# Mutations in a minibinder against a HEPN domain-containing protein

The target was a HEPN domain-containing protein from Nitrososphaerota.

Target sequence: MSASQRAGLREVWKTFREIVADLRGFLETDDYRYVVMAYEKAESLASSKEVVELSGVRDLLENLRHMRDRLEKSGYKLSTLEHGLLAQQAVYVISRSNILATGLEFRFKRARGG

Starting binder sequence: RRSPFRPALLDYRSNDGSVYATIYVKKDLRTGRVSVYSHAETSDGSPLTPEQKAEVLRKILELAREVD

This is the structural model for those sequences.
């Protein structure tokens, strides 16, 4: 793996970490702006053809887009049930982002076996 | 002003790395109601075994007690 490729993967890793932090903020404060912030970061990742083809990035983007779309459709006012569904989706996205970030750490750290 | 909820979030990994779980628990301080949201996967994508599900459940219950 080239140094340039490793630097690119580190940026993707950092973005996954930031998405997690945003969604933790949403869960802790019930502030829906955190969902929008997380979505915008995922959209930025997916603007790169090479990045959007990485395993799991499309799924991450689609989930965050769905969450953003629900908020926009509702005018940022969700029922208790709808809020709970959004929170469950946020937990899913956090889990997927952490798993993807862990996989990337493996890829840009010292090669295994060495 | 301040949230009427007491949140807790756990990113759990089993000792052998075979199970990952994200667990979010939220206590409503006004009612005492505790809500639980969770997602768990195996590292290789296989379904969780009953033993792995029980392991995750124990972590859920531990976290729920922390916010209680």
């Amino acid at each position: 793996m080239s140094a340039s490729q490793r630097a690119g993967l580190r940026e993707v890793w950092k973005t996954f970490r930031e998405i997690v932090a945003d969604l933790r903020g949403f869960l802790e404060t019930d502030d829906y702006r955190y969902v929008v912030m997380a979505y915008e970061k995922a959209e930025s990742l997916a603007s790169s053809k090479e990045v959007v083809e990485l395993s799991g990035v499309r799924d991450l983007l689609e989930n965050l887009r769905h969450m953003r779309d629900r908020l926009e459709k509702s005018g940022y006012k969700l029922s208790t049930l709808e809020h709970g569904l959004l929170a469950q989706q946020a937990v899913y996205v956090i889990s997927r982002s952490n798993i993807l970030a862990t996989g990337l750490e493996f890829r840009f750290k010292r090669a295994r076996g060495g | 002003r301040r949230s009427p909820f007491r949140p807790a979030l756990l990113d759990y990994r089993s000792n052998d790395g075979s199970v990952y779980a994200t667990i979010y628990v939220k206590k409503d301080l006004r009612t005492g109601r505790v809500s639980v949201y969770s997602h768990a996967e195996t590292s290789d994508g296989s379904p969780l075994t009953p033993e792995q599900k029980a392991e995750v459940l124990r972590k859920i219950l531990e976290l729920a007690r922390e916010v209680d």

All structures and outcomes here were computed, and no affinity was measured.

## D11->F and K26->E

The D11->F, K26->E mutant was predicted to bind less strongly than the starting design, which remained the running best. On the binder's first strand, F11 traded a hydrogen bond to target N98 for packing against V20 and I94. On the second, K26 had formed a salt bridge with target D30 and a hydrogen bond to H83, whereas E26, possibly repelled by D30, kept no steady contact. The pose shifted, and binder Y37 lost target V91.

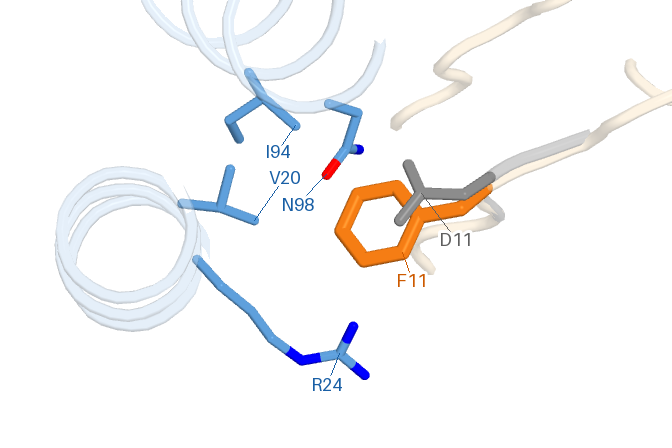
D11->F near target V20, R24, I94 and N98, with the old side chain gray, the new one orange and target residues blue. Dashes in these pictures mark polar contacts in a single prediction; the discussion ignores those that don't recur across predictions.

## D11->S and T22->I

D11->S with T22->I was expected to impair binding. The short S11 scarcely reached target N98, while I22, on the second strand, covered target V91, I94 and S95 as threonine had. Binder Y37 again lost target V91. The missing hydrogen bond to N98 was a plausible cause, though neither mutation was tested alone.

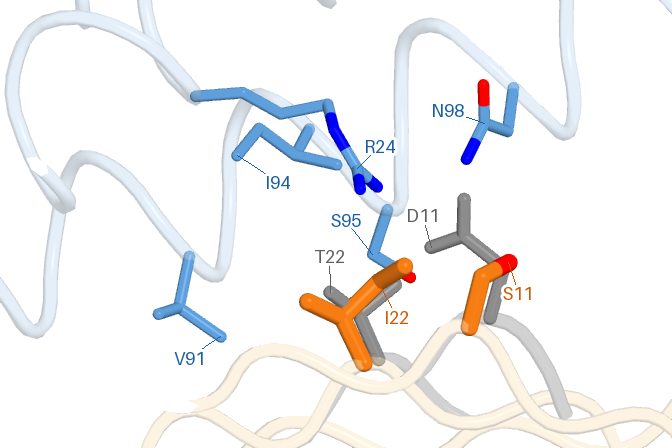
T22->I and D11->S with target R24, V91, I94, S95 and N98.

## Y37->H and E41->Q

With Y37->H and E41->Q on its third strand, the binder was predicted to hold the target more loosely. H37 kept tyrosine's contacts with target G84, A87, Q88 and V91. Q41 still lay against target I99, but the salt bridge to R96 became a hydrogen bond. Losing that charge pair may have outweighed a new hydrogen bond between binder H39 and target S95.

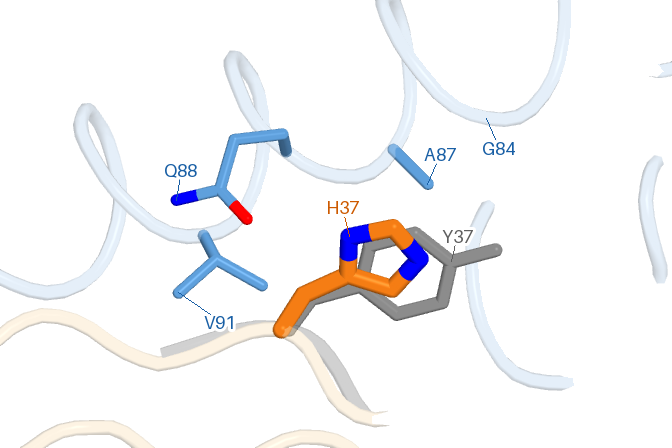
Y37->H with target G84, A87, Q88 and V91.

## K26->N and Y37->N

The prediction for K26->N with Y37->N was a large loss of binding. The mutant could not be placed reliably on the target, so its contacts were unknown. Asparagine lacked both the charge that had paired binder K26 with target D30 and the broad ring that Y37 had laid against the target helix.

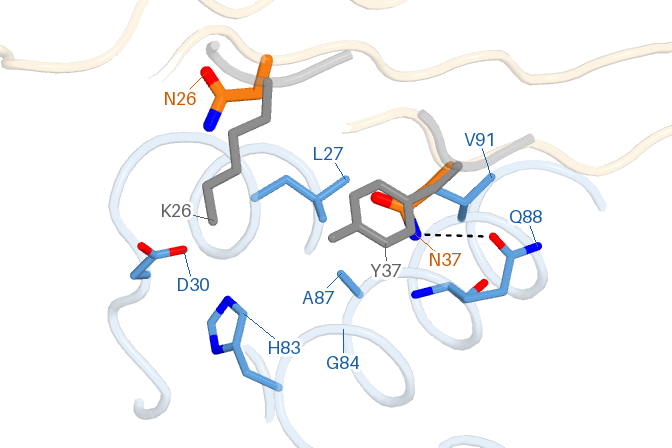
Y37->N and K26->N with target L27, D30, H83, G84, A87, Q88 and V91.

## P7->T and D11->N

The P7->T, D11->N mutant was predicted to bind far more strongly and became the running best. T7 only grazed target E28, against which proline had packed, and N11 kept the hydrogen bond to target N98 without aspartate's charge. New hydrogen bonds joined binder T22 to target S95 and binder K26 to the backbone of target L27. Removing a proline from the first strand may have let the sheet settle better, but the two contributions could not be separated.

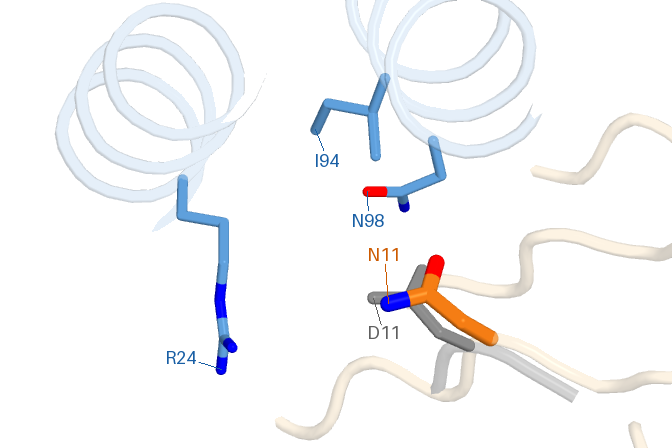
D11->N with target R24, I94 and N98.

## R2->P and L9->M

R2->P with L9->M was predicted to improve binding, and both were carried forward. Binder position 2, in a loop, had no steady target contact before or after. M9, on the first strand, lay against target R24 as leucine had. Later models also placed this flexible side chain against target I94, but the immediate contacts did not explain the gain.

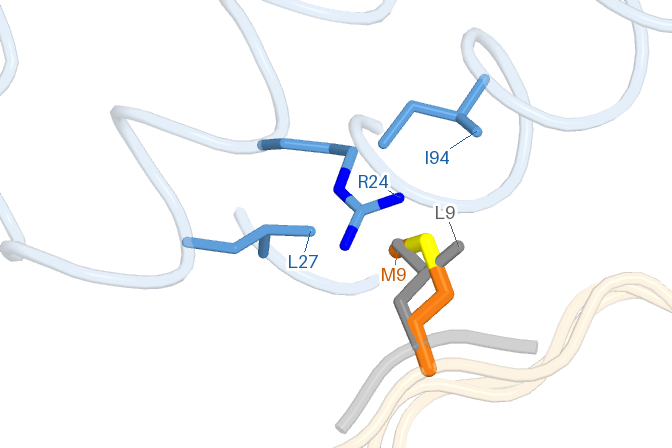
L9->M with target R24, L27 and I94.

## Y24->F and Y37->Q

With Y24->F and Y37->Q, the binder was predicted to hold the target more tightly, and this mutant became the running best. On the second strand, F24 gave up tyrosine's hydrogen bond to the backbone of target L27 but packed against both L27 and E28. Q37 retained target A87, Q88 and V91 and lost G84. A ring without a hydroxyl may have fitted more closely beside the nonpolar L27.

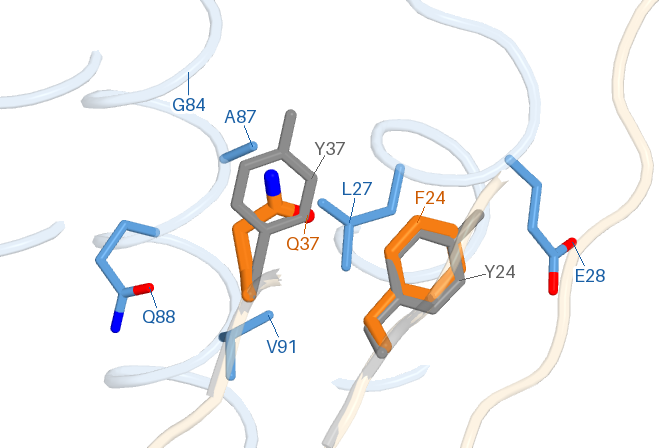
Y37->Q and Y24->F with target L27, E28, G84, A87, Q88 and V91.

## M9->S and N11->K

The computed result for M9->S with N11->K was a large loss, and no reliable pose emerged. Binder M9 had packed against target R24 and I94, which serine was probably too small to cover. K11 replaced the hydrogen-bond partner of target N98 with a long, positive side chain near target R24. Either mutation could have been responsible.

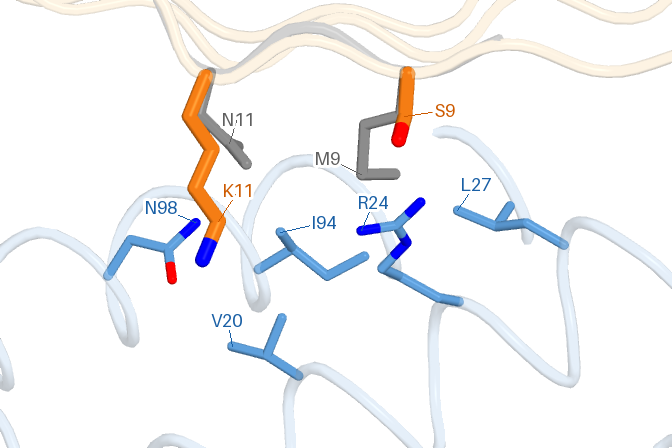
M9->S and N11->K, laid onto the earlier design's pose, with target V20, R24, L27, I94 and N98.

## F5->N and F24->L

The F5->N, F24->L mutant was predicted to bind far less strongly than the running best. Binder F5 had rested on target T29 and D30, but N5 only brushed D30, and L24 kept target L27 while losing E28. Binder T7 also lost target E28, and T22 lost its hydrogen bond to target S95. Added packing of binder M9 on target L27 and binder E41 on target R96 apparently could not replace the two rings.

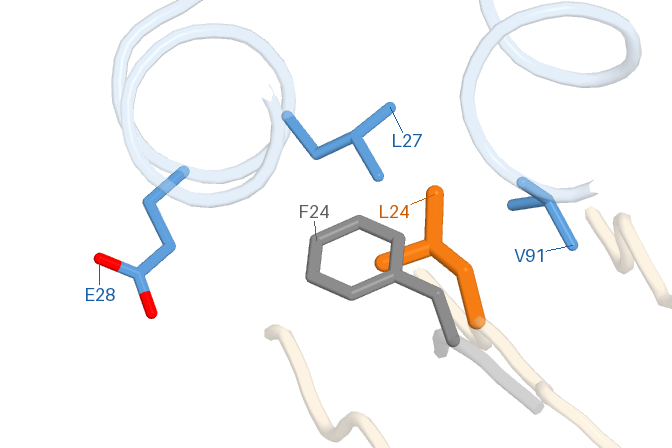
F24->L with target L27, E28 and V91.

## R13->T and S38->Y

R13->T with S38->Y made little difference to predicted binding, and neither was kept. Binder R13 had only grazed target T102, and T13 had no steady contact. Y38, on the third strand, preserved the hydrogen bond to target Q88. That bond came from the binder backbone, which may explain why the larger side chain was tolerated.

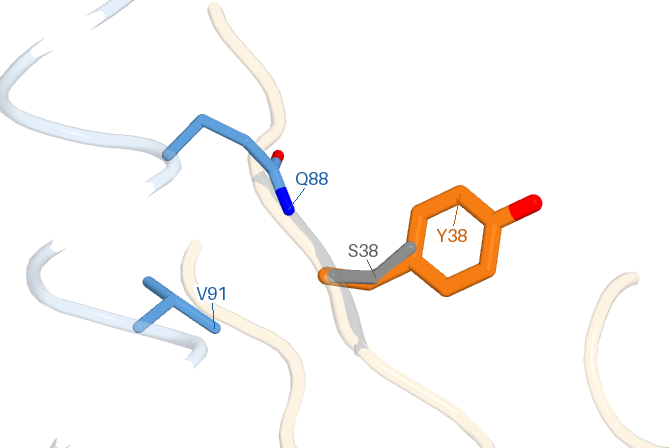
S38->Y with target Q88 and V91.

## Q37->Y and S38->Y

With Q37->Y and S38->Y, the binder was predicted to bind about as before, so the running best stood. Y37 regained target G84, and Y38 again kept the backbone bond to target Q88. Tyrosine and glutamine thus appeared similarly suitable at position 37, suggesting that the earlier gain from Y24->F and Y37->Q owed more to F24.

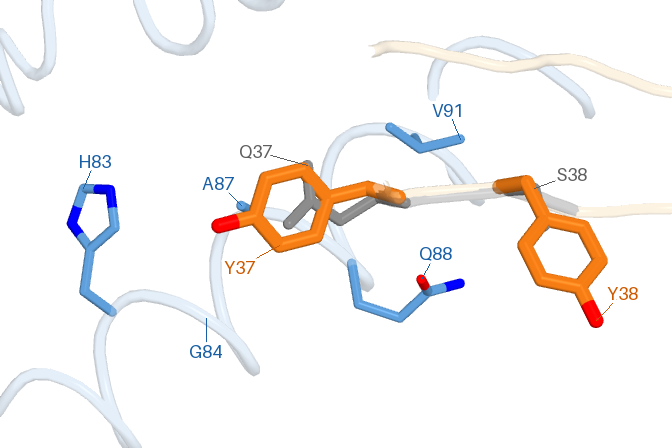
Q37->Y and S38->Y with target H83, G84, A87, Q88 and V91.

## Q37->N and H39->Q

The prediction for Q37->N with H39->Q was a loss of binding. The shorter N37 still touched target A87 and V91, but hydrogen-bonded to Q88 where glutamine had packed. Q39, on the third strand, met target Y92 and S95 as histidine had, while binder T22 lost its hydrogen bond to target S95. Reduced packing or that lost bond could have accounted for the result.

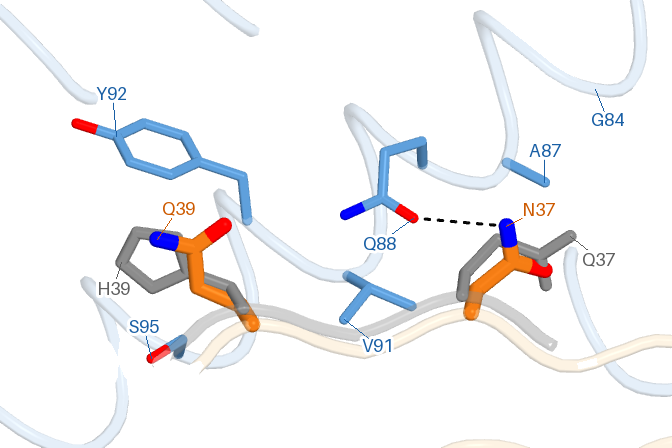
Q37->N and H39->Q with target G84, A87, Q88, V91, Y92 and S95.

## F24->L and H39->W

The F24->L, H39->W mutant was predicted to bind far less strongly. L24 again lost target E28, and the bulkier W39 reached nothing beyond target Y92 and S95. Binder S3 gained a hydrogen bond to the backbone of target E28. Both L24 mutants fared badly, pointing to a need for the ring, although each carried a second mutation.

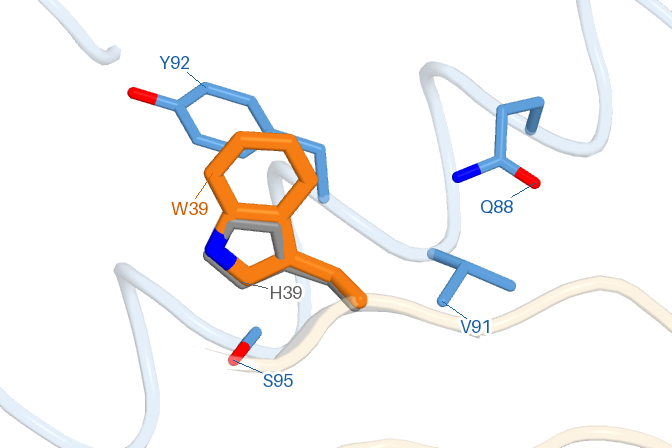
H39->W with target Q88, V91, Y92 and S95.

## F24->Y and S38->L

F24->Y with S38->L was expected to impair binding severely. Y24 recovered its hydrogen bond to the backbone of target L27 but lost the packing on E28, while L38 kept the backbone bond to target Q88. Because position 38 had tolerated tyrosine, the hydroxyl at position 24 was the likelier cause, though an effect of leucine could not be excluded.

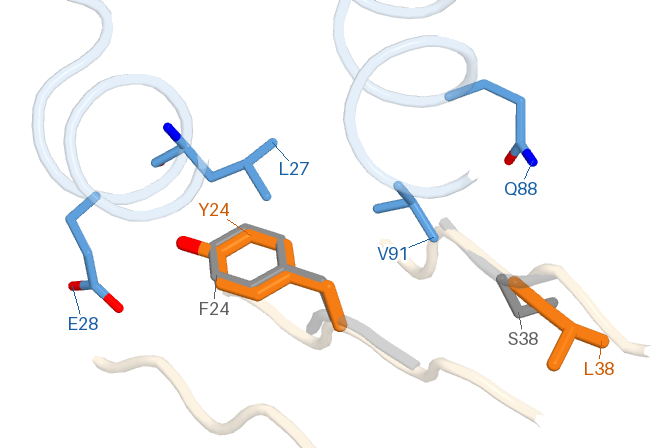
F24->Y and S38->L with target L27, E28, Q88 and V91.

## T7->I and T22->V

With T7->I and T22->V, the binder was predicted to hold the target more loosely. I7 lay against target E28, as threonine had in the running best. V22 packed on target V91, I94 and S95 but could not hydrogen-bond to S95. Since valine resembles threonine in shape, the missing hydroxyl was a plausible cause.

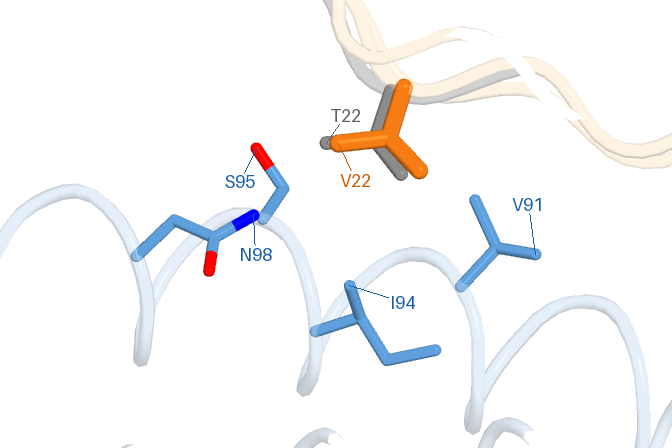
T22->V with target V91, I94, S95 and N98.

## F5->R and T7->H

The computed result for F5->R with T7->H was a loss. H7 maintained contact with target E28, but R5 made no steady contact where phenylalanine had covered target T29 and D30. Positive charge near this acidic patch apparently did not substitute for ring packing.

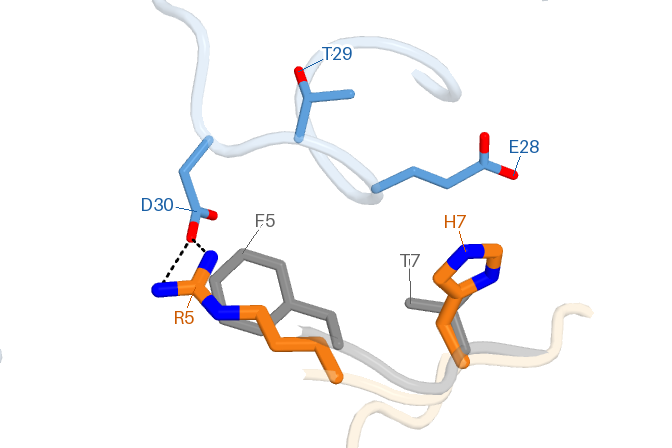
F5->R and T7->H with target E28, T29 and D30.

## The best design and what the predictions favored

The best design carried R2->P, P7->T, L9->M, D11->N, Y24->F and Y37->Q. It had a confidently modelled interface and was predicted to bind far more strongly than the starting design.

Final binder sequence: RPSPFRTAMLNYRSNDGSVYATIFVKKDLRTGRVSVQSHAETSDGSPLTPEQKAEVLRKILELAREVD

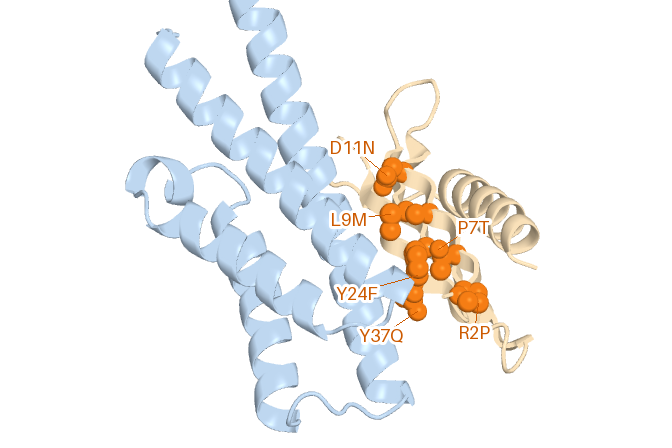
The final complex, with the target pale blue, the binder pale orange and side chains that differ from the start as orange spheres.

The predictions favored three binder strands laid against a largely helical target surface, although the pairing of mutations left individual preferences inferred. Packing came from binder F5 on target T29 and D30, F24 on L27 and E28, and M9 on R24 and I94. Binder Y20, never varied, covered target I99. Glutamine or tyrosine suited binder position 37, over target A87, Q88 and V91, and histidine suited position 39, beside target Y92 and S95.

The favored polar contacts were binder T7 beside target E28, hydrogen bonds from binder N11 to target N98 and binder T22 to target S95, and salt bridges from binder K26 to target D30 and binder E41 to target R96. Binder position 38 bonded to target Q88 through its backbone and accepted serine or tyrosine.

The predictions argued against losing the ring at binder position 5, placing leucine or tyrosine at 24, shrinking 9 to serine or 37 to asparagine, removing the hydroxyl at 22, and giving up the N98 hydrogen bond or either salt bridge.